Biochemist: The target is the PsbP C-terminal domain-containing protein from Methanobrevibacter, possibly just one domain of it: MKTFNTGKITFEYPIEWDVEKADILSNPDCIATLSKGQDNLINAVMFPTATNLDDYKIFMEDAITDDGGVIIASDFIQIAGKDAIKLHANMDTPEINFDIHTYVFIEKGDIYIFELRTLDISGESEREFKNIVSTFEILK

The starting binder is a nanobody: QLQLVESGGGLVQAGGSMRLSCAASGTLEYRDVGWHRQAPGKQRELVAKILSTRTDYDDSVKGRFTISRDNTKNTVYLQMNSLKVEDTAVYYCAAAVPFLGGKEYWGQGTQVTVSS

Folding the sequences together gives this model.
């Protein structure tokens, strides 16, 4: 396991995942991008918010459905010792069919969104992603 | 599918003001919404964006342009003051979410022409 640390957040990830160089100048909201092969991409973003998990979950569900996605599961859970949204959807576009797994946290006026996009149907990448997110800590 | 329609463009004299509107077919409240512009022969550039409570501006428009959102009308505005000839461009509205791989939706654009 390797540690990712921005001075504001930390999480741990398996050695098989590569940390991509984040272009913070182009996207100041992005705090991490990780990949495993060409089939798996994790993005983490953070920005200030006045919303709450209840309202944001409704918005996410509506946005995914409006974009033609199929929601497979959408729940409030506890992970990493924090309240979170856990959402699983399938996106079927003309180019590609892929799954999205998303965890959303809101803590002290900041929103944190971890998203896995994956072609892996075995469940291994989803399990690894859950393990990564379970180590998430905010360093304030 | 979210649809965006820009309006409010036209001809204005330098030093004047104009307000652009971006009306959406769905909520913009939680979306990353930006105004971009493309002058003839130039690349499209980000002018202003709004996400949650944060706004960001290109240096060339700071202090002159203001982005704002009216969630009850599903509309984002660009108030343009102290207009200059170099502000002449087609202005486009774009919206995205910080999930779904950052998929973007674009309007058709509205022409702004600033005469000297």

Structural biologist: All the structures and binding outcomes here are computer predictions, not measurements.

Biochemist: Numbering each chain sequentially, the binder's Tyr30, in CDR1, hydrogen-bonds to target Thr51 and rests against Thr51, Tyr56 and Phe59. Would Y30L help or hurt the interaction?

Structural biologist: Hurt, and badly, in the prediction. The variant has no reliable placement on the target. Leucine is still hydrophobic, so the missing ring or hydrogen bond may be responsible. The starting binder remains the parent sequence.

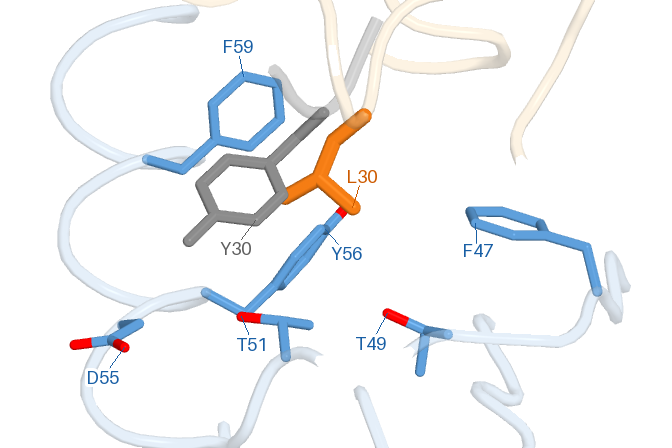
Y30L near target Thr51, Tyr56 and Phe59, with the old side chain gray, the new one orange and target residues blue. These views use one predicted model apiece and draw its polar contacts as dashes; a bond that most other predictions lack is treated as absent in the text.

Biochemist: In CDR3, Pro98 lies against target Phe47 and Ile113. Is P98W bad news for binding?

Structural biologist: Neither good nor bad, as modelled. Tryptophan meets target Asn27 and Val45 instead, and binder Lys49 gains a hydrogen bond to the backbone of target Ser26. Gains and losses may cancel, and the change isn't kept.

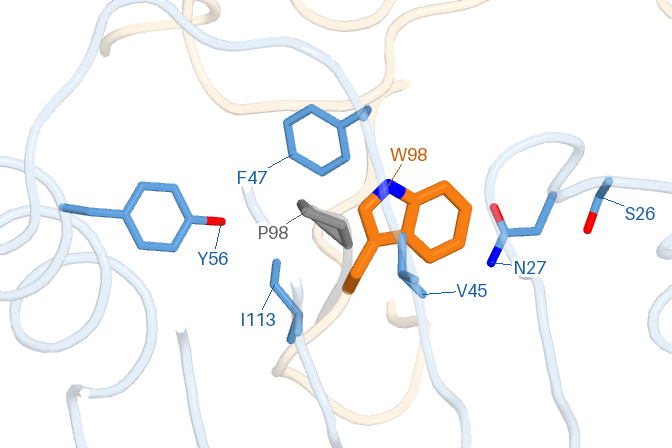
P98W among target Asn27, Val45, Phe47 and Ile113.

Biochemist: Is a variant pairing P98W with Y30I, replacing the tyrosine that touches target Thr51, Tyr56 and Phe59, worth pursuing?

Structural biologist: No, predicted binding is far worse, with no dependable bound position. Since P98W alone is neutral, suspicion falls on isoleucine, which like leucine lacks tyrosine's broad, flat face.

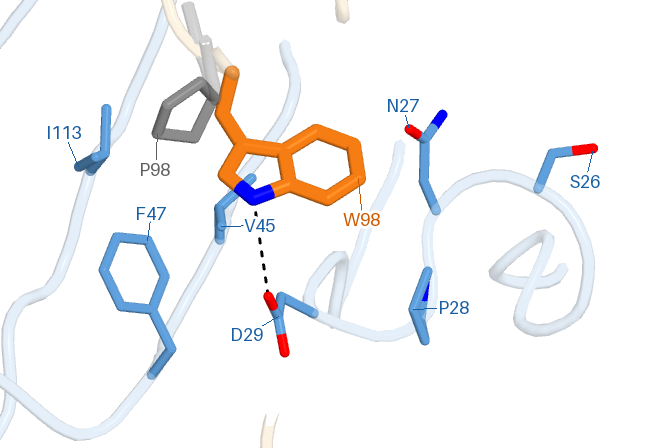
P98W in the double variant, near target Asn27, Val45 and Phe47.

Biochemist: Val97 in CDR3 touches target Phe59. Would V97P help or hurt?

Structural biologist: Help, according to the prediction, and this becomes the parent sequence. Pro97 makes no lasting contact itself, but the binder shifts. Its Pro98 gains target Phe59 and Ala63, and its Arg54 gains Pro28, while its Arg31 leaves Phe59 and its Phe99 leaves Tyr56 and Phe59. Proline restricts the backbone, so it may hold the loop in a shape that serves its neighbours.

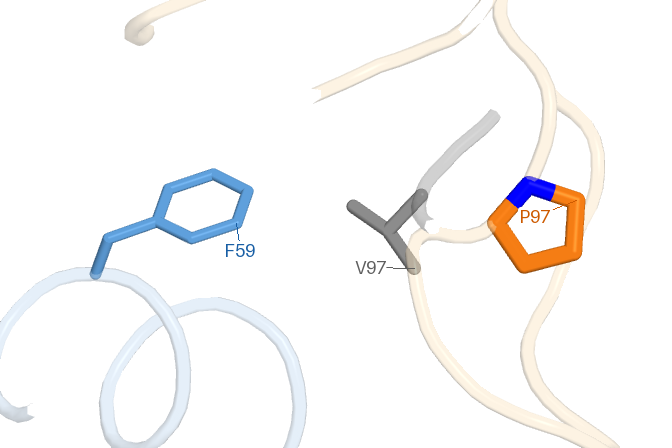
V97P beside target Phe59.

Biochemist: Lys49 in CDR2 hydrogen-bonds to the backbone of target Ser26, and Gly102 in CDR3 grazes target Asp67. Are K49I and G102M together bad news?

Structural biologist: Yes, very bad news for computed binding, and no trustworthy complex emerges. Isoleucine's side chain cannot make that hydrogen bond, and methionine may strain the loop, but their effects can't be separated.

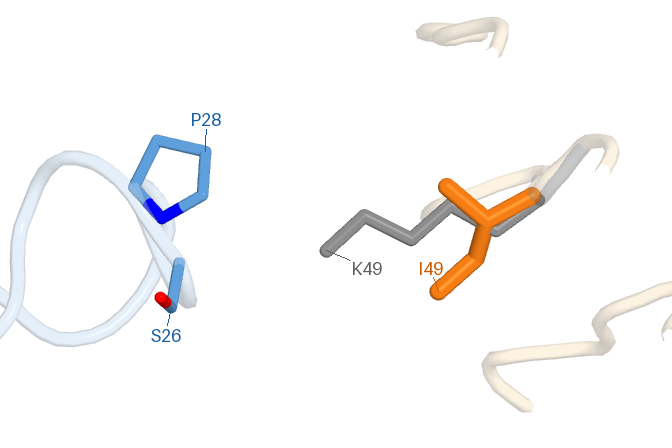
K49I near target Ser26 and Pro28, with the variant overlaid on the parent's pose.

Biochemist: The binder's Lys103 leans on target Asp67 and hydrogen-bonds to it through its own backbone. Is K103H worth pursuing?

Structural biologist: Not for binding, which is predicted to be about the same, so lysine stays. Histidine keeps both interactions, suggesting that a full positive charge matters little here, even beside an aspartate.

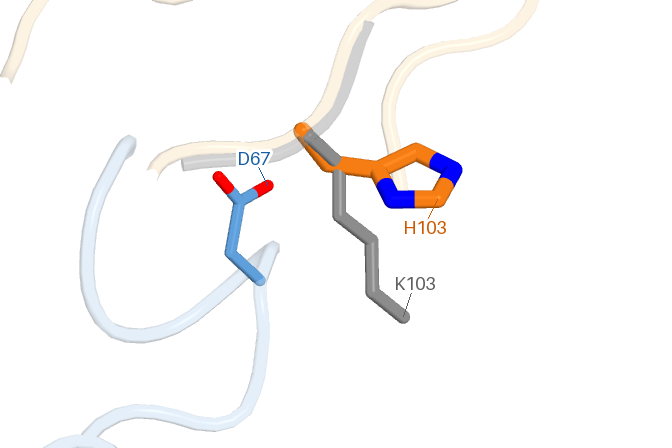
K103H beside target Asp67.

Biochemist: Phe99 in CDR3 sits among target Met60, Ala63, Ile64, Asp67, Met91 and Ile100. Would F99I help or hurt?

Structural biologist: Hurt, with a large drop in predicted binding. The binder moves, and isoleucine touches target Met91, Phe98, Ile100 and Arg117, giving up the helix from Met60 to Asp67. A smaller, branched side chain probably cannot span this mostly hydrophobic pocket.

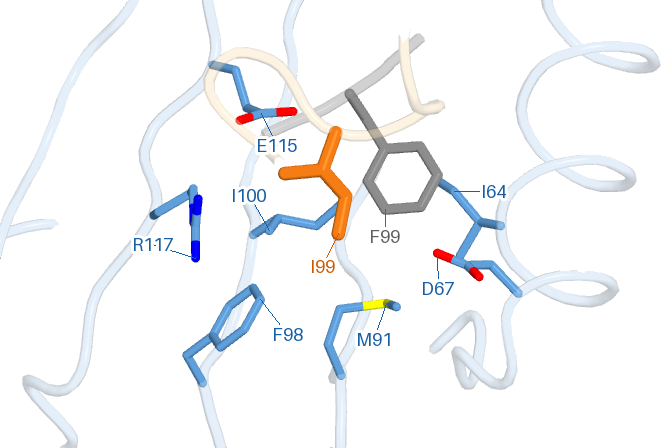
F99I among target Ile64, Met91, Phe98, Ile100 and Arg117.

Biochemist: The binder's Tyr30 still contacts target Thr51, Tyr56 and Phe59. Is Y30P bad news?

Structural biologist: Yes, modelled binding is far weaker. In a shifted complex, proline touches target Phe47, Tyr56 and Phe59 but loses Thr51, and CDR2 gives up some packing. Its small ring seems a poor substitute for an aromatic one, and it may also bend CDR1.

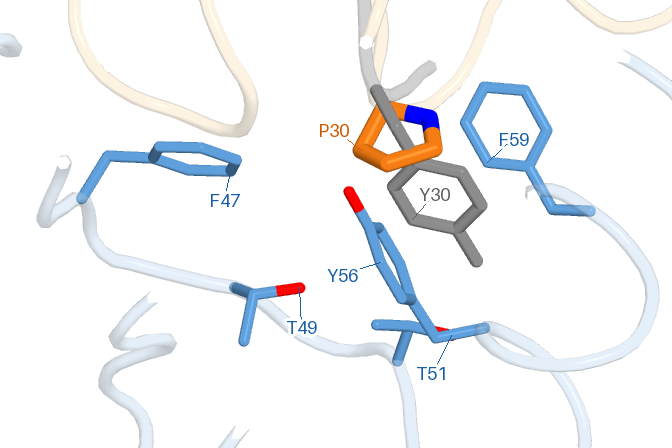
Y30P near target Phe47, Thr51, Tyr56 and Phe59.

Biochemist: The binder's Pro98 rests on target Phe59, Met60 and Ala63, beside the pocket holding its Phe99. Is P98Q with F99I worth pursuing?

Structural biologist: No, it is expected to bind far worse. Gln98 only brushes target Tyr56 and Glu115, Ile99 packs against Ile64, and binder Lys103 loses its hydrogen bond to target Asp67. F99I is harmful alone, so glutamine's share is uncertain.

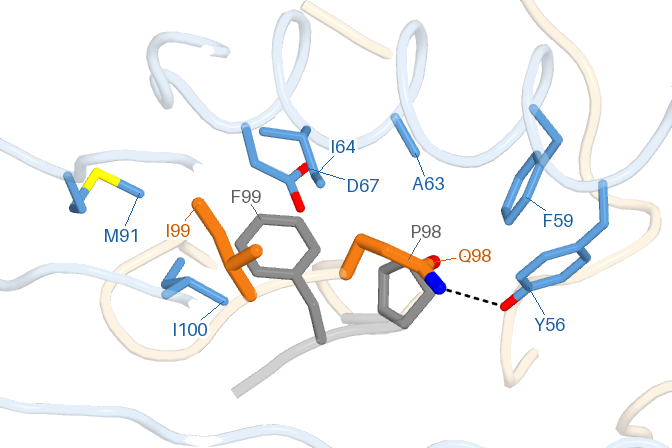
P98Q and F99I near target Tyr56, Phe59, Ala63 and Ile64.

Biochemist: Arg31 in CDR1 just skims target Phe59 and Ala63. Would R31W help or hurt alongside P98L, which replaces the proline on that same helix?

Structural biologist: Hurt, severely, in the prediction. Trp31 settles against target Phe59, but Leu98 leaves the helix for Phe47 as the binder repositions. Binder Ser52 also loses its hydrogen bond to the backbone of target Pro48. Either larger side chain could be disturbing the fit.

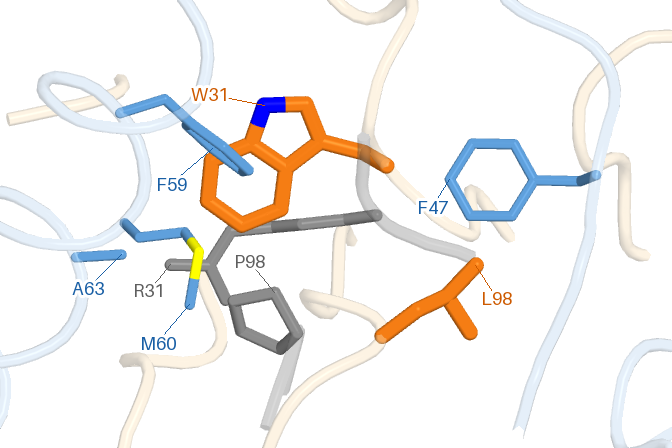
R31W and P98L near target Phe47, Phe59, Met60 and Ala63.

Biochemist: Leu51 in CDR2 contacts target Asp29 and Phe47, while Gly101 in CDR3 hardly reaches target Met91 and Phe98. Is L51F with G101Y bad news?

Structural biologist: Yes, computed binding falls sharply. Phe51 keeps the same partners, and Tyr101 packs against target Ile64, Met91, Phe98, Ile100 and Glu115. Yet binder Ser52 loses target Phe47 and Pro48, and binder Pro98 loses Ala63. The added bulk may make new contacts at the expense of better ones, though neither change can be singled out.

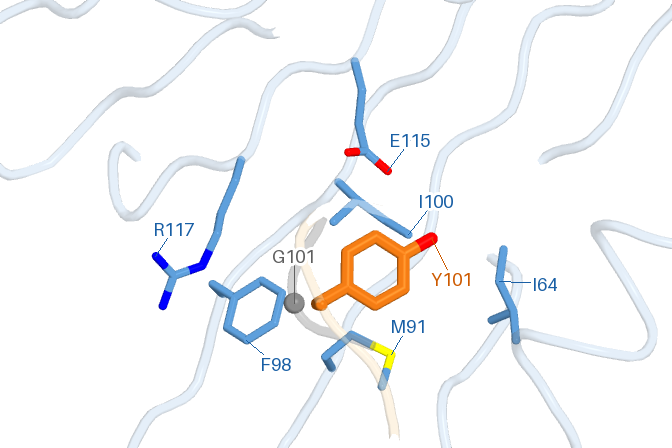
G101Y among target Ile64, Met91, Phe98, Ile100 and Glu115.

Biochemist: The binder's Gly102 has only that glancing contact with target Asp67. Is G102R worth pursuing?

Structural biologist: No, it is predicted to bind far worse, without a convincing docked arrangement. Arginine could in principle pair with aspartate, but the loop may need glycine's small size or flexibility.

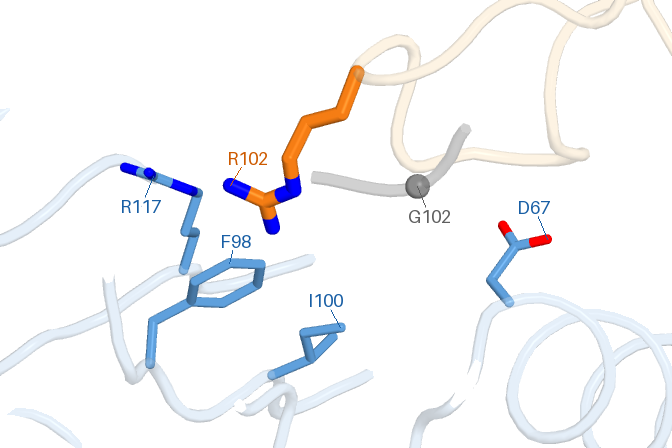
G102R near target Asp67, Phe98 and Arg117, with the variant overlaid on the parent's pose.

Biochemist: Would the smaller change G102S, at the same glycine by target Asp67, help or hurt?

Structural biologist: Hurt, again by a wide predicted margin. Serine still grazes Asp67, but binder Pro98 trades target Phe59 and Ala63 for Phe47. Since even serine is costly, I infer that the loop needs a backbone conformation that glycine adopts most easily.

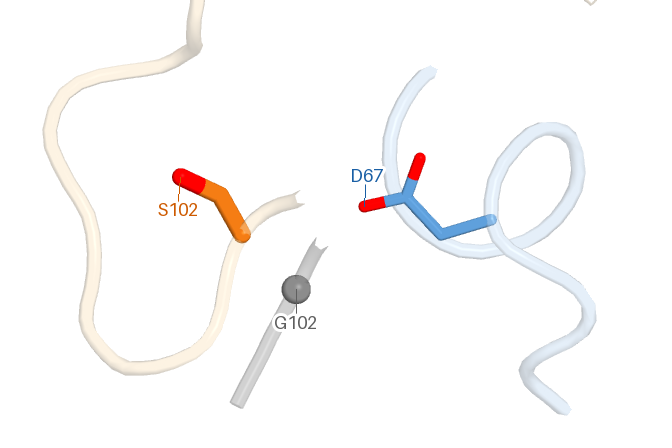
G102S beside target Asp67.

Biochemist: The binder's Leu100 touches target Leu41, Asn43, Glu115 and Arg117, and its backbone hydrogen-bonds to Glu115. Is L100V bad news together with Y30F, which removes the hydroxyl from the tyrosine bonded to target Thr51?

Structural biologist: No, it's good news: predicted binding improves, and both changes enter the parent sequence. Phe30 loses the hydrogen bond but keeps its packing and adds target Phe47. Val100 retains Glu115, backbone bond included, and Arg117, while exchanging Leu41 and Asn43 for target Ile100. Binder Glu29 also gains a hydrogen bond to target Thr49. The fit may be snugger at either site, so neither change gets sole credit.

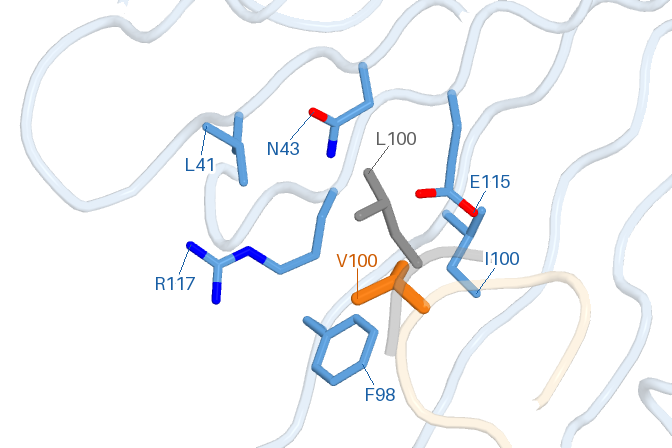
L100V among target Leu41, Asn43, Ile100, Glu115 and Arg117.

Biochemist: The binder's Phe99 occupies the pocket by target Met60, Ile64 and Met91, and its Tyr105 touches and hydrogen-bonds to Asp67. Is F99D with Y105N worth pursuing?

Structural biologist: No, expected binding is far poorer, and the binder's position becomes uncertain. Burying a carboxylate in a greasy pocket near target Asp67 is probably costly, and shortening residue 105 could contribute too.

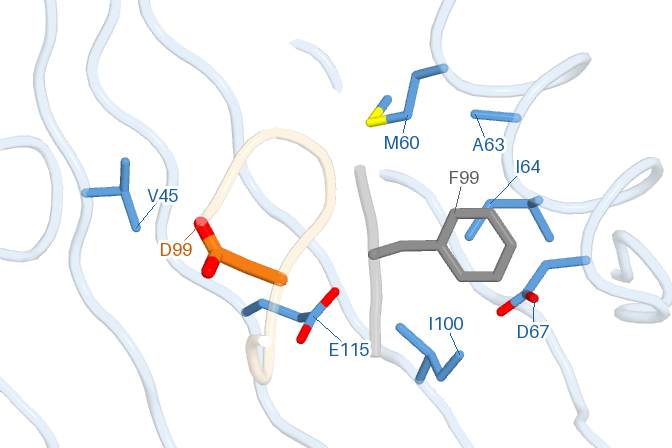
F99D among target Met60, Ala63, Ile64 and Asp67.

Biochemist: The binder's Phe30 lies against target Phe47, Thr51, Tyr56 and Phe59. Would F30L help or hurt?

Structural biologist: Hurt, and greatly, as modelled. Leucine keeps only Tyr56 and Phe59, binder Glu29 loses its bond to target Thr49, and CDR2 loses some packing. With no hydroxyl at stake this time, the aromatic ring looks like the important feature.

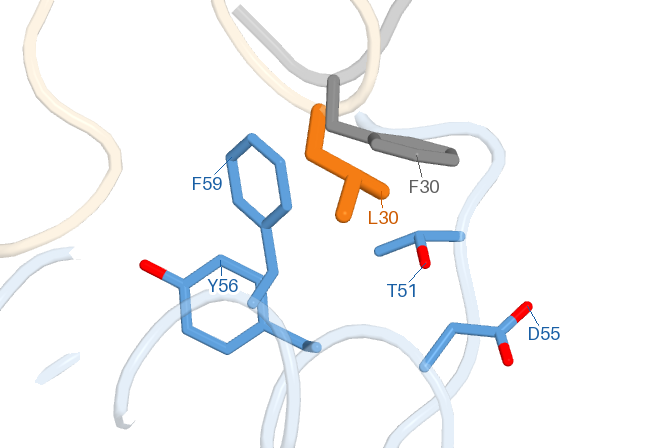
F30L near target Thr51, Tyr56 and Phe59, with the parent overlaid on the variant's pose.

Biochemist: Which sequence comes out best overall?

Structural biologist: The one carrying Y30F, V97P and L100V, which has a confidently modelled interface and is predicted to bind far better than the start: QLQLVESGGGLVQAGGSMRLSCAASGTLEFRDVGWHRQAPGKQRELVAKILSTRTDYDDSVKGRFTISRDNTKNTVYLQMNSLKVEDTAVYYCAAAPPFVGGKEYWGQGTQVTVSS

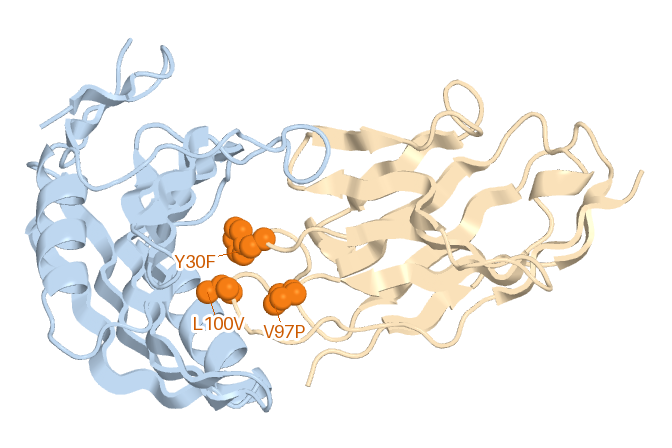
The whole final complex, with the target pale blue, the binder pale orange and the side chains from Y30F, V97P and L100V as orange spheres.

Biochemist: So what does this target want from a binder?

Structural biologist: The predictions favor two aromatic anchors: binder Phe30 against target Phe47, Tyr56 and Phe59, and binder Phe99 among Met60, Ala63, Ile64 and Met91. They also favor a CDR3 with Pro97 apparently setting its shape, Pro98 on the target helix, a compact hydrophobic residue at 100 with its backbone bonded to target Glu115, and glycine at 102.

Polar contacts surround this core. Binder Lys49 and Ser52 bond to the target backbone, binder Arg54 forms a salt bridge with target Asp29, and binder Tyr105 and the backbone at 103 hold target Asp67, with lysine or histidine serving at 103.

The predictions argue against aliphatic replacements for either anchor and against adding a side chain at 102. Less certainly, because those changes come in pairs, they disfavor a negative charge at 99, removing Lys49, and extra bulk at 31, 51 or 101.